The binder in this run, a 112-residue nanobody, covered a helical surface of a DUF1492 domain-containing protein from Oscillospiraceae. That surface combined exposed hydrophobic side chains with acidic residues and several arginines. All structures and binding effects described here were predicted by computation, and none was measured in the laboratory.

Target sequence: MTEENRAKVRWLSRYQRLGQRVDERFEELAAWRSRATRMGPRLTDGPRALREGSRIEEAVERIIDIEGEIAREIDEMAAARGEIRAAVAGVEDDTLALLLEKRYLAAKTWEEIAGEMGYSTMQVWRLHQKGLGSLPRGAERGFE

Starting nanobody sequence: EVQLVESGGGLVQAGGSLRLSCVASGINLKDSLNAWYRQPPGNERDWVATIFRSGQIYADSVKGRFTVSRDNAKNTLYLQMNSLEPEDTATYYCWDLKSEIWGQGTLVTVSS

On the target, the site included a stretch from Tyr15 to Arg33 and another from Ile63 to Arg85. Residues are numbered sequentially along each chain, without an antibody numbering scheme. Every substitution was made in the binder, and each variant was built on and compared with the reference, the best design up to that point.

## Variant 1: R53F+Q56R

In the binder's CDR2, Arg53 lay against the target's Asp23 and formed a salt bridge with it, while Gln56 made a backbone hydrogen bond to the target's Arg33. In summary, R53F+Q56R was a large predicted setback. The binder could no longer be placed reliably. Phenylalanine cannot form the salt bridge, and a new arginine near Arg33 could be repelled, so either substitution may have been responsible.

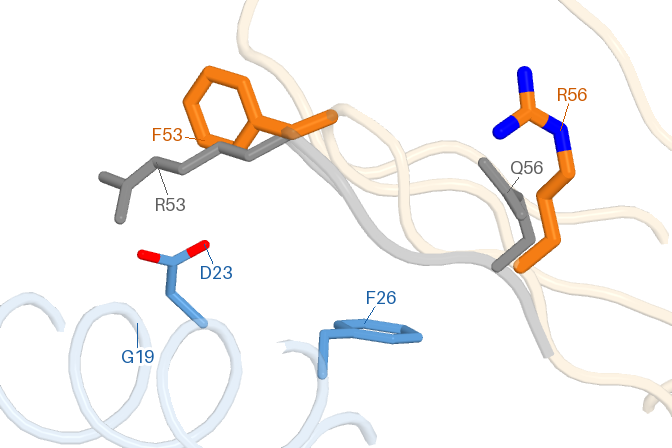
R53F+Q56R near the target's Gly19, Asp23 and Phe26, with old side chains in gray, new ones in orange and target residues in blue. Each close-up shows one of several predicted models, with close polar atoms joined by dashes; a bond that most other predictions lack is treated as absent in the text.

## Variant 2: L33F

Leu33, in CDR1, rested against the target's Ile74. Predicted binding after L33F deteriorated sharply, and no dependable model of the complex emerged. Since both side chains are hydrophobic, the likely problem was shape: a broad, rigid ring may not fit where the leucine did.

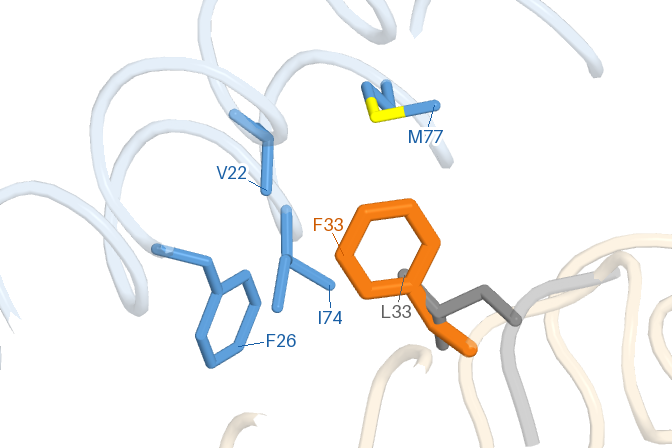
L33F with the target's Val22, Phe26, Ile74 and Met77.

## Variant 3: F52Y

Phe52, in CDR2, contacted the target's Gly19, Val22, Asp23 and Phe26. For F52Y, the computed result was a gain in binding over the reference, and this variant took its place.

Tyr52 gave up Gly19, kept the other contacts and added a hydrogen bond to Asp23. The binder's Arg53 no longer lay closely against Asp23, although their salt bridge survived, and its Trp95 gained contact with the target's Ile74 and Ala78. Tyrosine probably suited this spot because it offered a ring to Phe26 and a hydrogen-bond donor to the neighboring carboxylate.

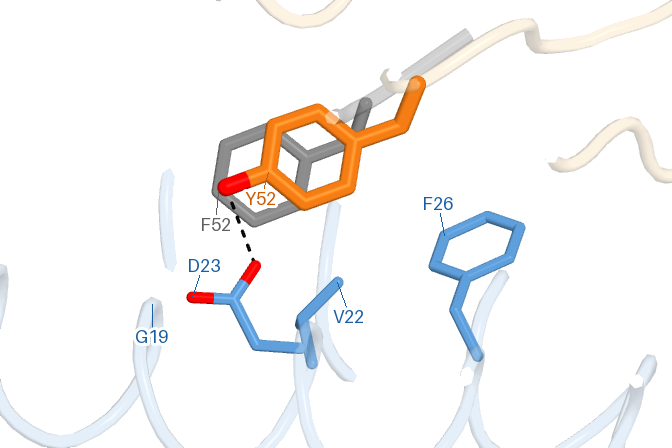
F52Y with the target's Gly19, Val22, Asp23 and Phe26.

## Variant 4: K98G

Lys98, in CDR3, made a backbone hydrogen bond to the target's Arg81. K98G amounted to a neutral change in predicted binding and was not kept. Gly98 made the same bond, although the binder's Trp95 lost touch with Ile74. The lysine side chain apparently contributed little, as one would expect of a contact made through the main chain.

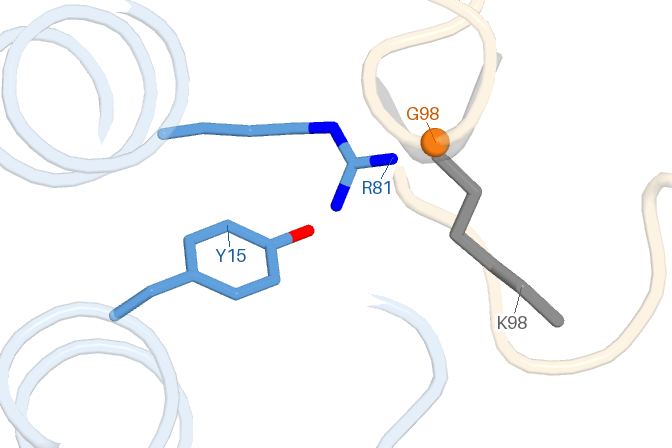
K98G with the target's Tyr15 and Arg81.

## Variant 5: L33I+Q56N

This variant paired a change at Leu33, which touched the target's Ile74, with one at Gln56, which had the backbone bond to its Arg33. Modelled binding after L33I+Q56N improved, and both substitutions entered the reference.

Ile33 reached the target's Met77 as well as Ile74, and Asn56 preserved the bond to Arg33. Elsewhere in the binder, Ser54 came against the target's Phe26, while Leu97 lost its contact with Tyr15. A better hydrophobic fit at position 33 or a more snugly seated CDR2 could explain the gain, but neither substitution was tested alone.

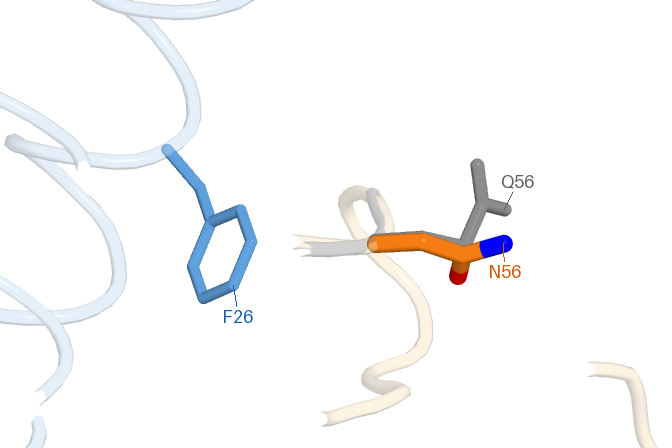
Q56N with the target's Phe26.

## Variant 6: Y52R+K98F

Tyr52 touched the target's Val22 and Phe26 and hydrogen-bonded to Asp23, while Lys98 had its backbone bond to Arg81. The prediction for Y52R+K98F was a heavy loss of binding relative to the reference, with the nanobody's position left uncertain. Arginine may have been too long and highly charged for the spot beside Phe26, or phenylalanine may have crowded CDR3. The paired change could not distinguish these explanations.

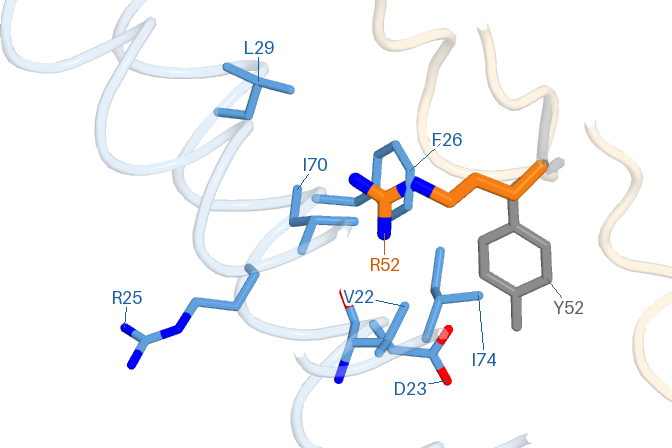
Y52R, overlaid on the reference complex, with target residues including Val22, Asp23, Arg25 and Phe26.

## Variant 7: I57V

Ile57, in CDR2, bridged the two stretches of the site, touching the target's Phe26, Glu67 and Ile70. Overall, I57V was a setback for predicted binding. Val57 reached the same residues, so the contact partners did not explain the loss. With one carbon fewer, valine presumably filled the space between them less completely.

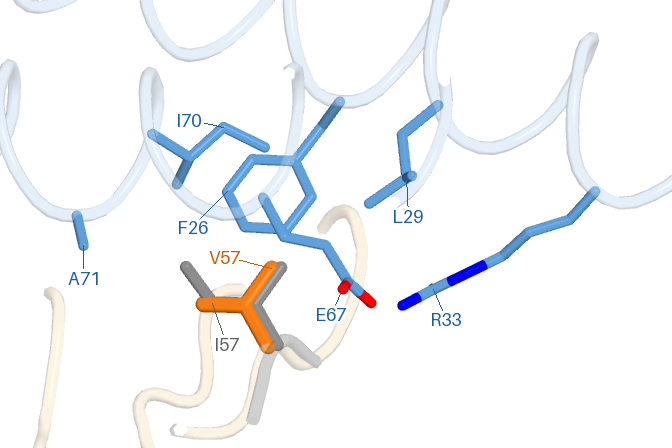
I57V with target residues including Phe26, Leu29, Glu67 and Ile70.

## Variant 8: I33M+N56K

Ile33 sat against the target's Ile74 and Met77, and Asn56 made the backbone bond to Arg33. After I33M+N56K, computed binding weakened. Both new residues kept those contacts, but the binder's Ser54 came away from Phe26. Methionine's flexibility may have carried a cost, as may a lysine near the positively charged Arg33, and their effects could not be separated.

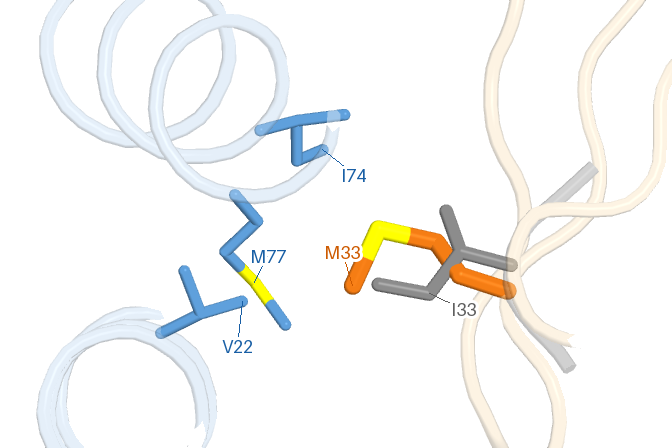
I33M with the target's Val22, Ile74 and Met77.

## Variant 9: E100K

Glu100, in CDR3, lay along the target's Arg81 and formed salt bridges with both Arg81 and Arg85. For E100K, the modelled result was a major loss of binding against the reference. No credible docking arrangement was found. Reversing the charge most likely replaced attraction to the two arginines with repulsion.

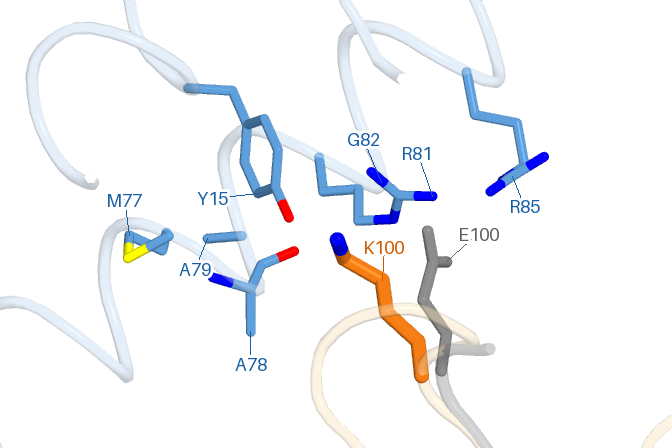
E100K, overlaid on the reference complex, with target residues including Ala78, Arg81 and Arg85.

## Variant 10: L97R

Leu97, also in CDR3, covered the target's Met77 and Ala78. L97R came out as a severe setback in predicted binding, leaving the geometry of the complex unresolved. That patch is nonpolar and lies near Arg81, so an arginine would probably have lost hydrophobic contact while bringing like charges together.

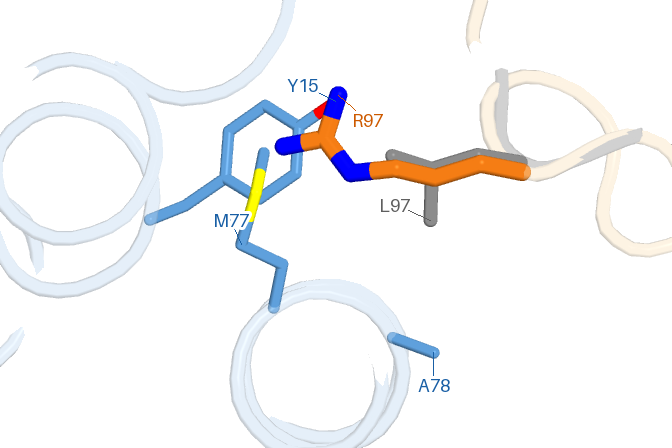
L97R, overlaid on the reference complex, with the target's Tyr15, Met77 and Ala78.

## Variant 11: Y52D+I57K

Tyr52 and Ile57 both leaned on the target's Phe26. The tyrosine also engaged Val22 and Asp23, and the isoleucine Glu67 and Ile70. Expected binding after Y52D+I57K fell steeply, and the binder had no well-defined position. Aspartate could have repelled Asp23, while lysine would have brought a charge into a largely hydrophobic contact, despite the nearby Glu67. Either might have been enough.

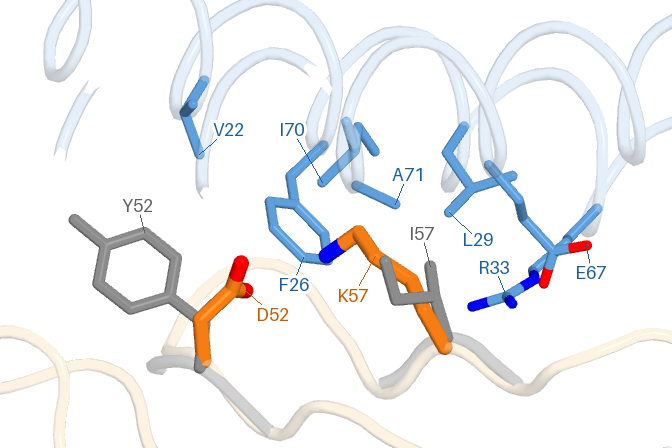
Y52D+I57K, overlaid on the reference complex, with target residues including Val22, Phe26, Glu67 and Ile70.

## Variant 12: E100R

This substitution returned to Glu100, the salt-bridge partner of the target's Arg81 and Arg85. The computed result for E100R was far poorer binding than for the reference, without a trustworthy placement. Arginine fared as lysine had, which pointed to charge more than shape. No neutral residue was tried here, so the cost of losing the salt bridges could not be separated from that of added repulsion.

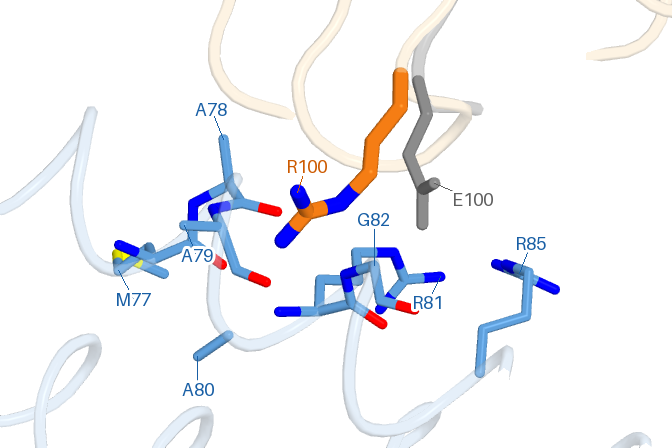
E100R, overlaid on the reference complex, with target residues including Ala78, Arg81 and Arg85.

## Variant 13: S54G

Ser54, in CDR2, was in contact with the target's Phe26. On balance, S54G was predicted to be neutral for binding, and serine stayed. Gly54 only grazed Phe26, and the binder's Tyr52 lost its contact with Val22. Both contacts therefore seemed peripheral.

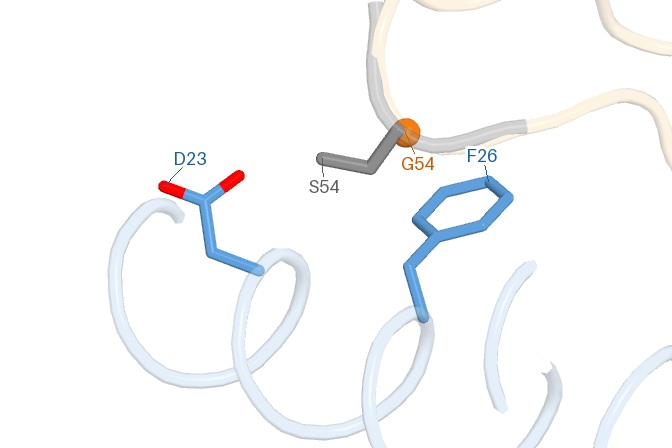
S54G with the target's Asp23 and Phe26.

## Variant 14: N56W+W95V

Asn56 supplied the backbone bond to the target's Arg33, while Trp95, in CDR3, lay over Ile74 and Ala78. Predicted binding after N56W+W95V deteriorated greatly, and no reliable binding mode remained. Valine could have left a gap over that hydrophobic patch, or the new tryptophan could have crowded CDR2. The pair did not establish which mattered.

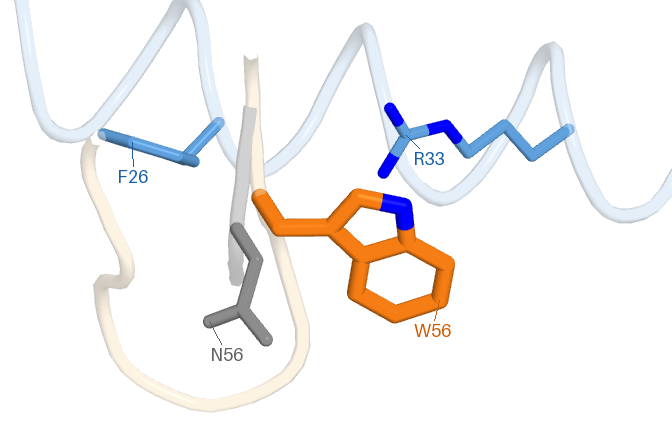
N56W with the target's Phe26 and Arg33.

## Variant 15: Y52N

In the reference, Tyr52 combined a hydrogen bond to the target's Asp23 with contacts to Val22 and Phe26. For Y52N, the modelled result was binding on a par with the reference, which was retained.

Asn52 lost Val22 but still touched Phe26 and hydrogen-bonded to Asp23. An aromatic ring was thus dispensable. The feature that asparagine and tyrosine shared, and the original phenylalanine lacked, was a neutral polar group able to donate a hydrogen bond.

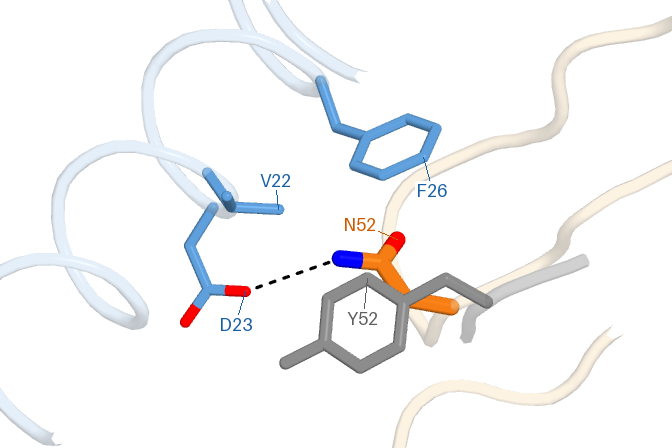
Y52N with the target's Val22, Asp23 and Phe26.

## Variant 16: G55N

Gly55, in CDR2, made only glancing contact with the target's Phe26. G55N proved an improvement in predicted binding and was carried into the reference.

Asn55 settled against Phe26, while the binder's Ser54 lost that contact and Tyr52 lost Val22. Asparagine tolerates many of the turn conformations that glycine adopts, so it may have added surface against the ring without straining the loop.

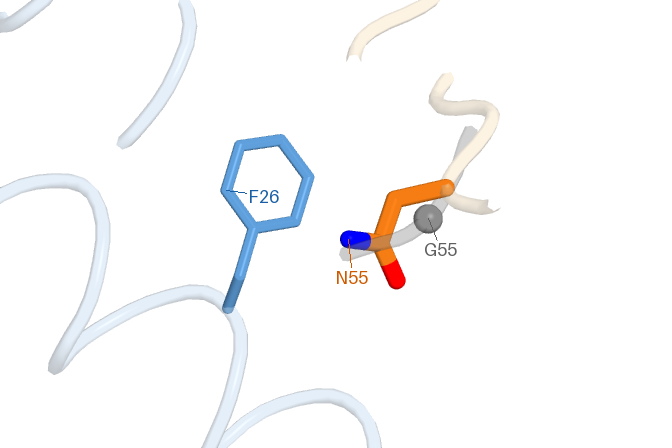
G55N with the target's Phe26.

## Variant 17: Y58F

Tyr58, at the end of CDR2, made a backbone hydrogen bond to the target's Glu67. Computed binding after Y58F remained comparable, and the substitution was not adopted. Phe58 made the same bond, suggesting that the tyrosine hydroxyl added little.

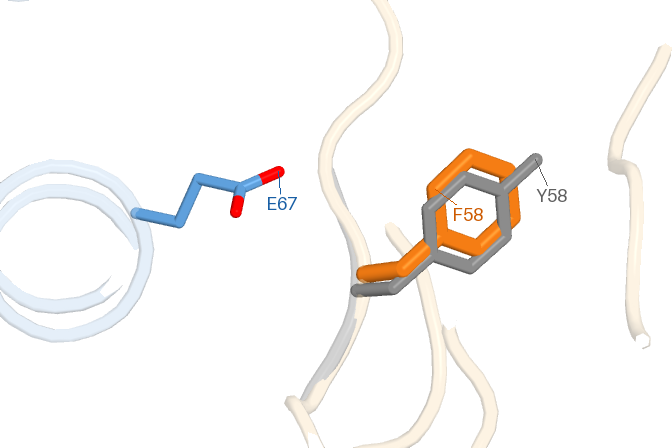
Y58F with the target's Glu67.

## Variant 18: Y52P

Tyr52 now touched the target's Phe26 and hydrogen-bonded to Asp23. The predicted result for Y52P was a large loss of binding relative to the reference.

Pro52 still met Phe26, but the bond to Asp23 disappeared, as did the backbone bond between the binder's Tyr58 and the target's Glu67. Phenylalanine had been workable without bonding to Asp23, so proline probably did additional harm by constraining the backbone and shifting CDR2.

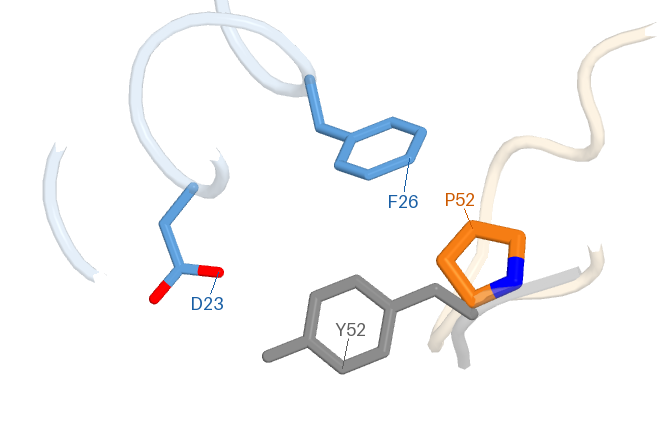
Y52P with the target's Asp23 and Phe26.

## What the target wants from a binder

The best design was variant 16, carrying L33I+F52Y+G55N+Q56N. It was predicted to bind far better than the starting nanobody, and its interface was modelled with confidence.

Final nanobody sequence: EVQLVESGGGLVQAGGSLRLSCVASGINLKDSINAWYRQPPGNERDWVATIYRSNNIYADSVKGRFTVSRDNAKNTLYLQMNSLEPEDTATYYCWDLKSEIWGQGTLVTVSS

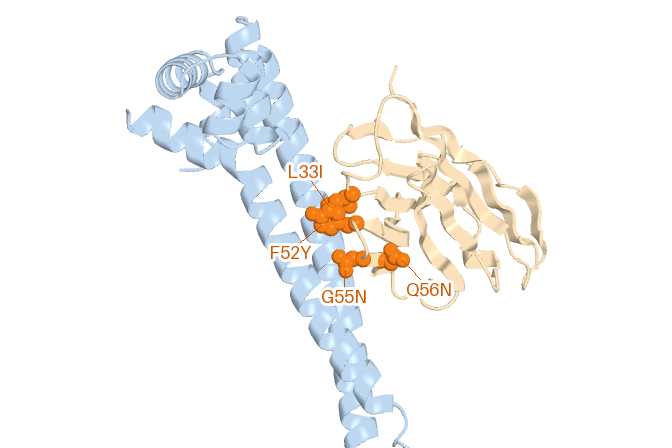
The whole final complex, with the target in pale blue, the binder in pale orange and the side chains that differ from the start as orange spheres.

The predictions favored well-fitted hydrophobic side chains over the middle of the site. The binder's Ile57 spanned the target's Phe26 and Ile70, while Ile33, Trp95 and Leu97 together covered Ile74, Met77 and Ala78. Isoleucine was preferred to valine at 57, whereas the evidence for Ile33 over leucine, and for Trp95, came only from paired substitutions.

Around the target's Asp23 and Phe26, the predictions favored a neutral hydrogen-bond donor, tyrosine or asparagine, at binder position 52, and asparagine over glycine at 55. They also favored complementary charge, most clearly Glu100 facing the target's Arg81 and Arg85. The binder's Arg53 paired with Asp23 but was never changed alone. Its framework residues Tyr37, Trp47, Asp60 and Lys63 met the target's Asp75, Ala71, Ile64 and Glu67, respectively, and went untested.

Binder positions 56, 58 and 98 bonded through the backbone, and Phe58, Gly98 and, at the periphery, Gly54 were tolerated. The predictions argued most strongly against phenylalanine at 33, proline at 52, arginine at 97 and a positive charge at 100.